Engineer: A phenylalanine on a helix of our target, L-rhamnose mutarotase, meets several side chains of a 69-residue minibinder.

The target: MKRYGSIIGVRPEKLEEYKKLHAAVWPEVLRTIRECHIRNYSIYYKDGLLFSYYEYVGTDYEADMKKMAADPVTQKWWTFCEPCQQPLDTRADGEWWAVMEEVFHTD

The starting binder: GPPGYERPPVDEEIFERVYEALKEYAEEKGLDEDRLYYIVEYGARVFKDPLSEEARRELKELIEENARQ

Analyst: All structures and outcomes here come from a predictive model, so real binding may differ. I give binder residues by position and target residues by letter and number, so that phenylalanine is F80.

Engineer: Position 66, in the binder's third helix, rests against F80. What does N to W do there?

Analyst: It scores below the start, with no reliable placement on the target. Tryptophan may be too bulky here.

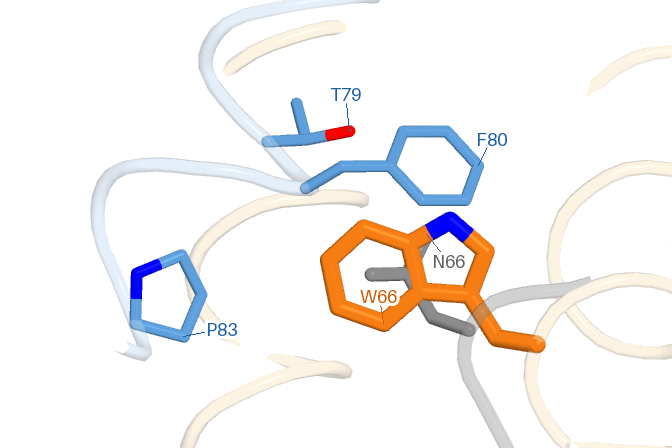
N to W at position 66 near T79, F80 and P83, with the old side chain gray, the new orange and target residues blue. Throughout, dashed lines are the polar contacts of just the one model drawn; the text goes by what most predictions agree on, which may be fewer bonds.

Engineer: What about R to L at position 7 with Y to S at position 42? The loop arginine touches W78 and pairs with E82; the second-helix tyrosine lies across Q75, K76 and T79.

Analyst: A large predicted loss, with uncertain docking. Removing either the charge pair or the broad ring could be responsible.

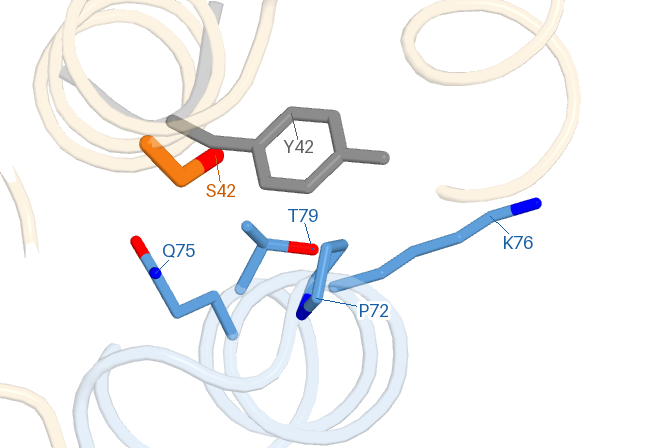
Y to S at position 42, overlaid on the earlier pose beside Q75, K76 and T79.

Engineer: And Y to D at position 5, where the opening loop meets M65 and K66?

Analyst: That comes out ahead in the prediction and becomes the incumbent. Aspartate touches G94, position 6 shifts from G94 to M65 and K66, and position 7 reaches A69. The rearranged loop may fit better, although its prolines leave I38 and W97.

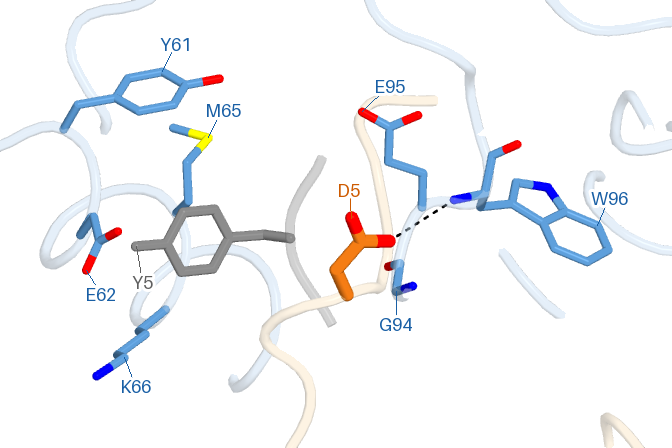
Y to D at position 5, with M65, K66 and G94.

Engineer: With glutamate now against M65 and K66, how does E to Y at position 6 fare?

Analyst: It scores below the incumbent. Tyrosine touches K66 and A69, while position 5 loses G94 and position 7 loses A69. The ring seems to disturb the loop's new arrangement.

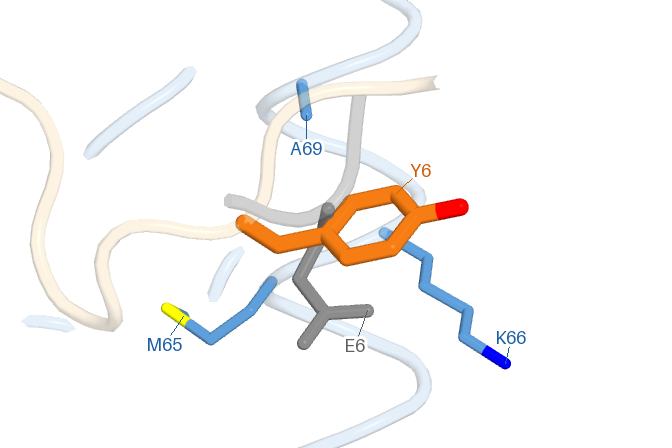
E to Y at position 6, with M65, K66 and A69.

Engineer: Take G to T at position 1 with N to D at position 66. Glycine's backbone hydrogen-bonds to Y41, and asparagine touches F80.

Analyst: The design falls far behind in the prediction and lacks a dependable pose. Threonine could crowd the chain's tip, or aspartate's charge could suit F80 poorly.

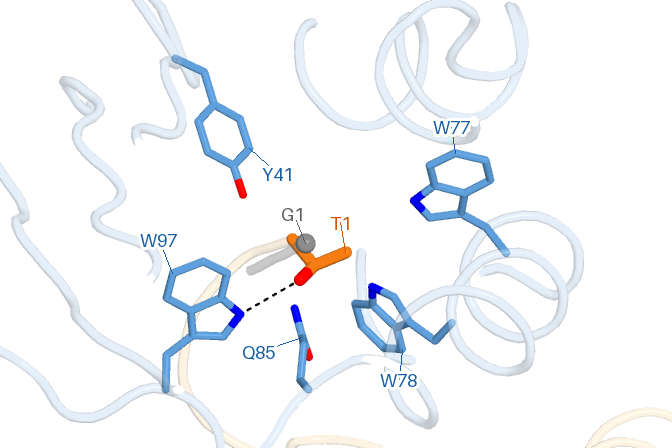
G to T at position 1, with Y41, W78 and W97.

Engineer: How about D to Y at position 5, which touches G94, plus E to Y at position 6, which touches M65 and K66?

Analyst: A predicted loss. Position 5 returns to M65, position 6 only grazes K66 and A69, and position 7 again loses A69. These loop positions appear to prefer the acidic pair.

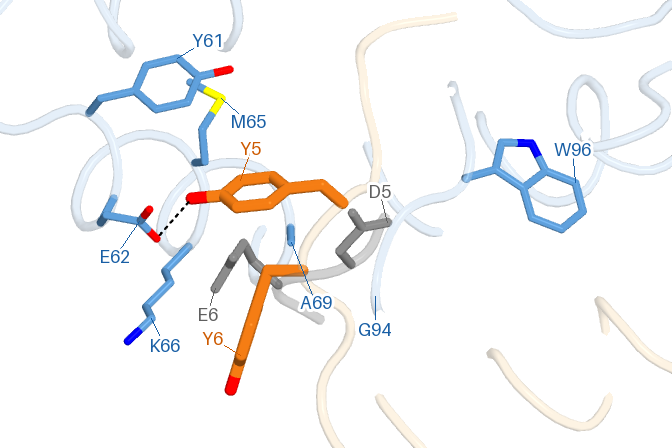
D to Y at position 5 and E to Y at position 6, with M65, K66 and A69.

Engineer: Back beside F80, what follows from N to H at position 66?

Analyst: A predicted gain, making this the incumbent. Histidine touches both T79 and F80 and hydrogen-bonds to T79, while position 65 gains a salt bridge to K76. A compact polar ring plausibly suits a hydroxyl and an aromatic neighbour at once.

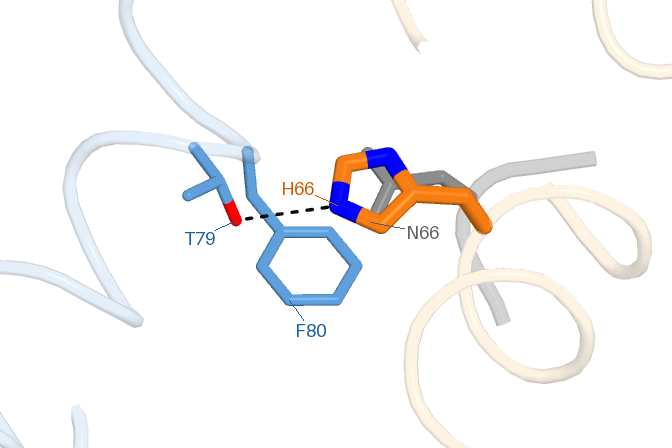
N to H at position 66, with T79 and F80.

Engineer: And H to A at position 66, replacing that contact with T79 and F80?

Analyst: It comes out behind in the prediction. Alanine loses T79 and only brushes F80, probably because it is too short and cannot make the side-chain hydrogen bond.

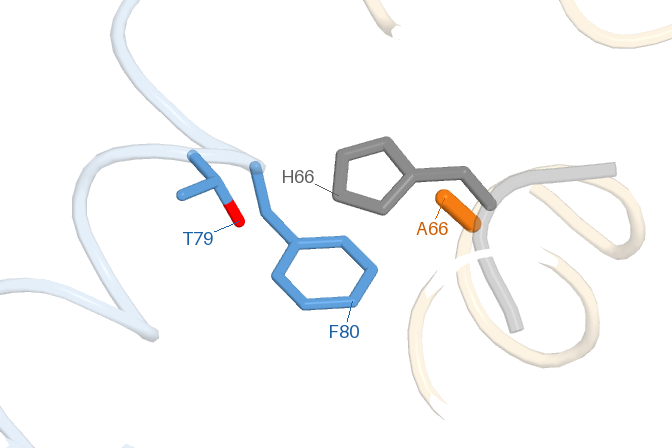
H to A at position 66, with T79 and F80.

Engineer: In the second helix, position 34 forms salt bridges with R11 and K14. What does D to S do there?

Analyst: The prediction is about level, so aspartate stays. Serine makes no lasting contact, suggesting those bridges add little, as is common for exposed charge pairs.

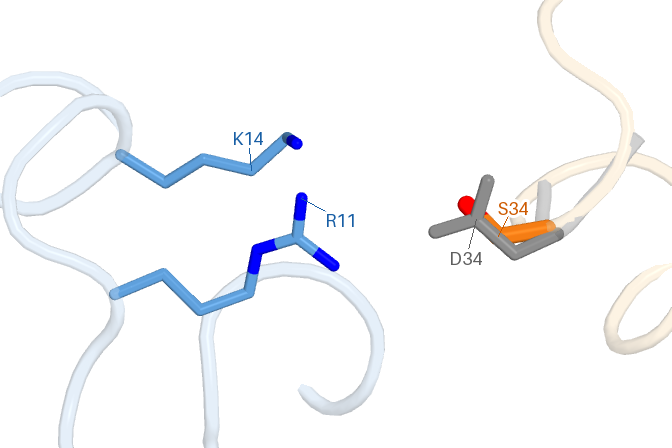
D to S at position 34, with R11 and K14.

Engineer: The binder's tail leans on F80. What about Q to M at position 69?

Analyst: It roughly ties the incumbent and is not kept. Methionine reaches E17 and L21 as well as F80; the contacts don't explain why that brings no gain.

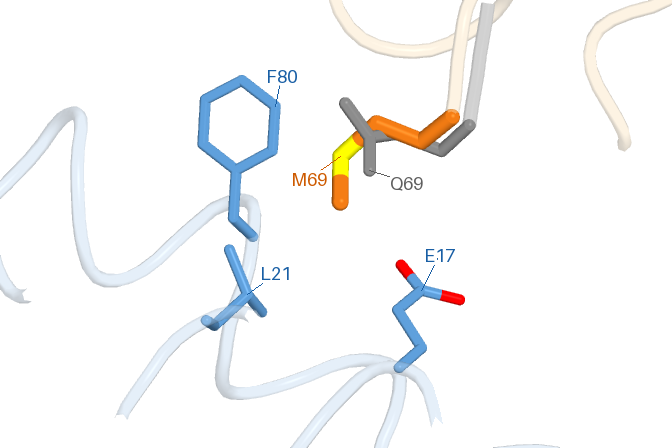
Q to M at position 69, with E17, L21 and F80.

Engineer: And Y to F at position 42, against Q75, K76 and T79?

Analyst: Essentially no predicted change, and tyrosine remains. Phenylalanine covers the same residues, so the hydroxyl looks dispensable.

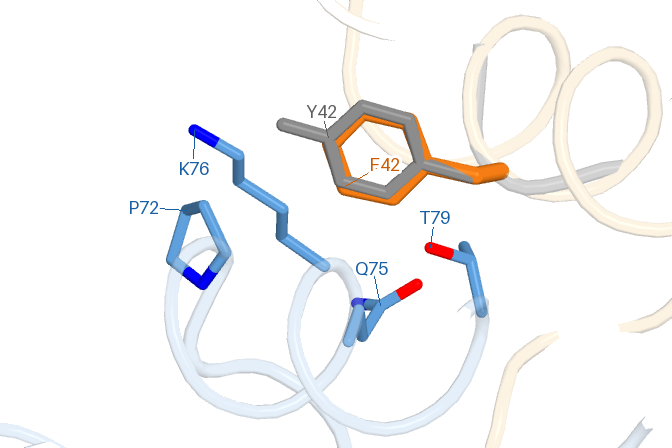
Y to F at position 42, with Q75, K76 and T79.

Engineer: Consider P to E at position 8 with Y to V at position 38. The loop proline has no stable partner; the second-helix tyrosine touches T79, E82, P83 and W96.

Analyst: This design scores above the incumbent, and both substitutions carry forward. Glutamate finds no stable partner either, and valine keeps only T79 and P83. The contacts don't explain the gain, and neither substitution can be credited alone.

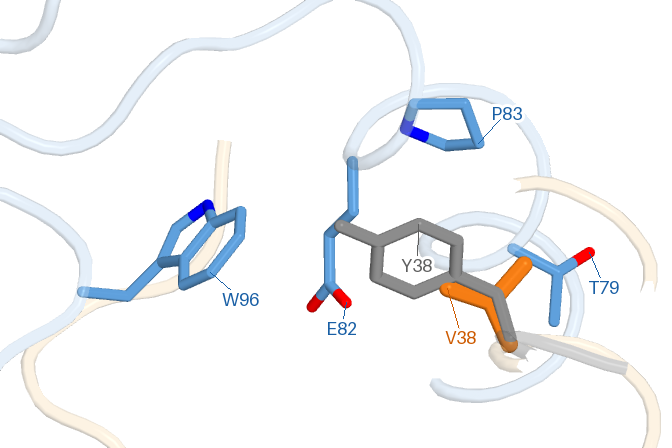
Y to V at position 38, with T79, E82, P83 and W96.

Engineer: What about D to Y at position 34, now paired only with R11, plus Y to T at position 42, over Q75, K76 and T79?

Analyst: It scores far below the incumbent, with no trustworthy pose. Losing the ring at position 42 is again a suspect, though added bulk at position 34 could also matter.

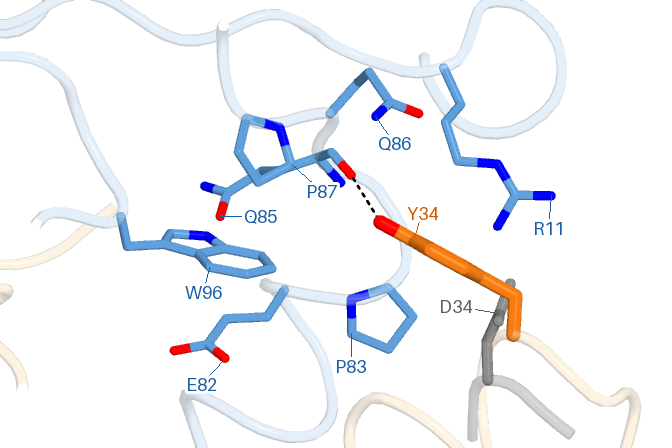
D to Y at position 34, with R11, P83 and W96.

Engineer: How does H to K at position 66 fare, where histidine meets T79 and F80?

Analyst: The predicted loss is large, and the binder's placement becomes uncertain. A flexible, charged lysine probably cannot reproduce the ring's fit.

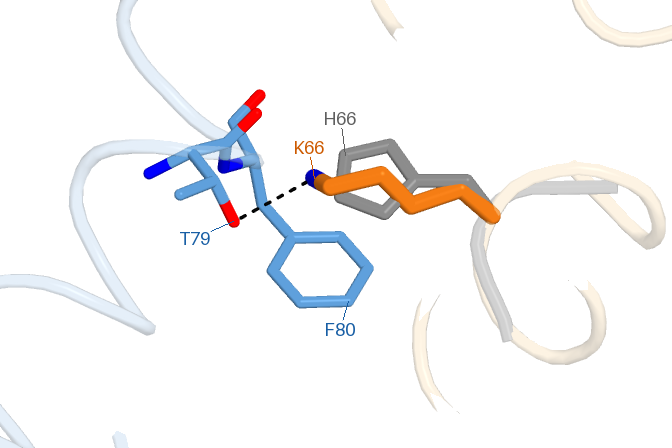
H to K at position 66, with T79 and F80.

Engineer: And V to F at position 38, where valine touches T79 and P83?

Analyst: The two score about alike, so valine stays. Phenylalanine recovers E82 and W96, and position 5 hydrogen-bonds to the backbone of W96. Touching T79 and P83 is apparently enough here.

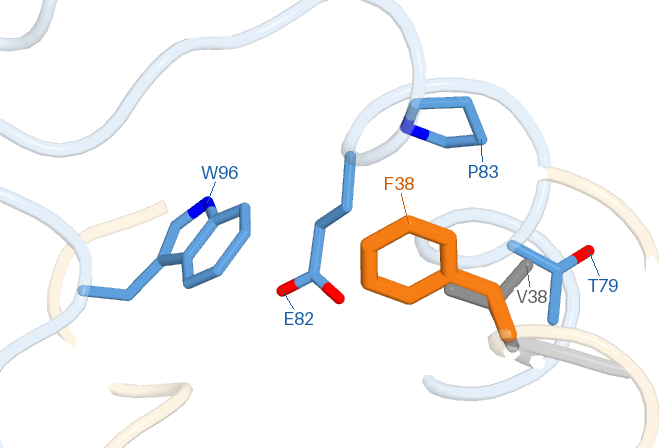
V to F at position 38, with T79, E82, P83 and W96.

Engineer: Position 35, in the second helix, pairs with E17 and touches P83, but sits near the like-charged K14. What does R to L do there?

Analyst: It comes out far behind in the prediction. Leucine keeps P83 but loses E17, while position 34 loses R11 and position 38 loses P83. Arginine's salt bridge likely steadies this helix on the target, outweighing any repulsion.

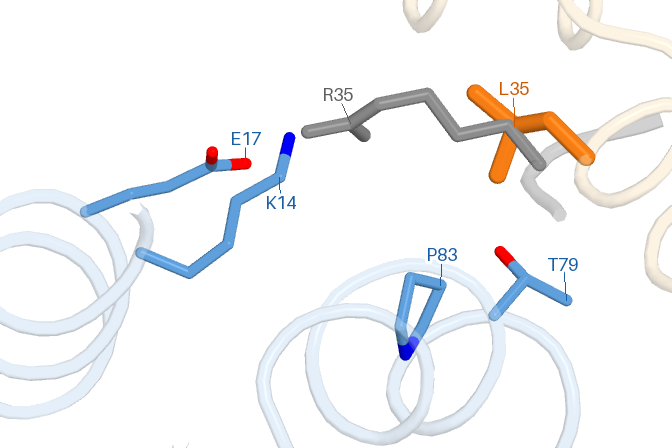
R to L at position 35, with K14, E17 and P83.

Engineer: What of E to H at position 65 with H to Q at position 66? Both old residues touch F80; glutamate also pairs with K76, and histidine bonds to T79.

Analyst: That is a predicted loss. Both still touch F80, and glutamine hydrogen-bonds to T79's side chain and backbone, but positions 62 and 65 lose K76. The missing salt bridge or the missing ring at position 66 may be the cost.

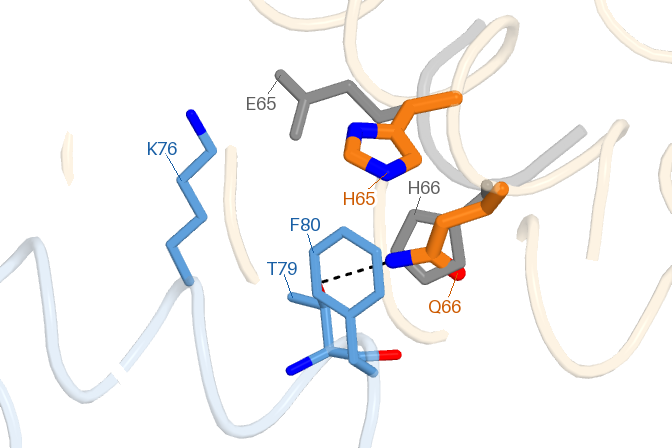
E to H at position 65 and H to Q at position 66, with K76, T79 and F80.

Engineer: Which design is best overall?

Analyst: The one combining Y to D at position 5, P to E at position 8, Y to V at position 38 and N to H at position 66. It scores far above the start, with a confidently predicted interface.

Its sequence: GPPGDEREPVDEEIFERVYEALKEYAEEKGLDEDRLYVIVEYGARVFKDPLSEEARRELKELIEEHARQ

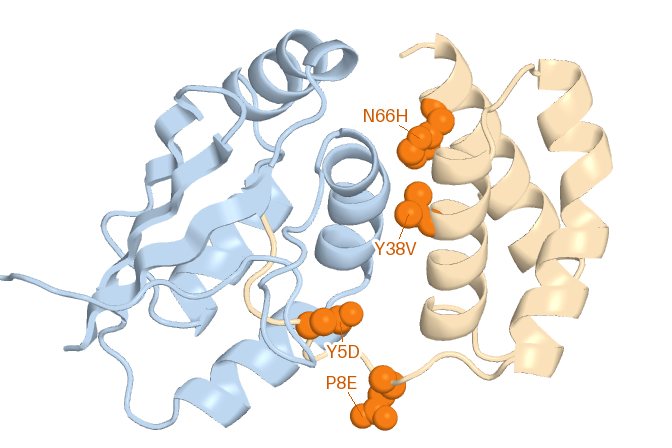
The final complex, with the target pale blue, the binder pale orange and substituted side chains as orange spheres.

Engineer: So what does this target want from a binder?

Analyst: The predictions favor covering the target helix from Q75 to P83. That means histidine at position 66 against T79 and F80, probably an aromatic ring at position 42, and valine or phenylalanine at position 38. They also favor arginine at position 35 for E17 and acidic residues at positions 5 and 6. Arginine at position 7 and glutamate at position 65 supply further salt bridges, though neither is changed alone.

They disfavor tyrosine at positions 5 and 6, leucine at position 35, and tiny, very bulky or long charged side chains at position 66. Extra contact at positions 38 or 69 brings no predicted gain in itself.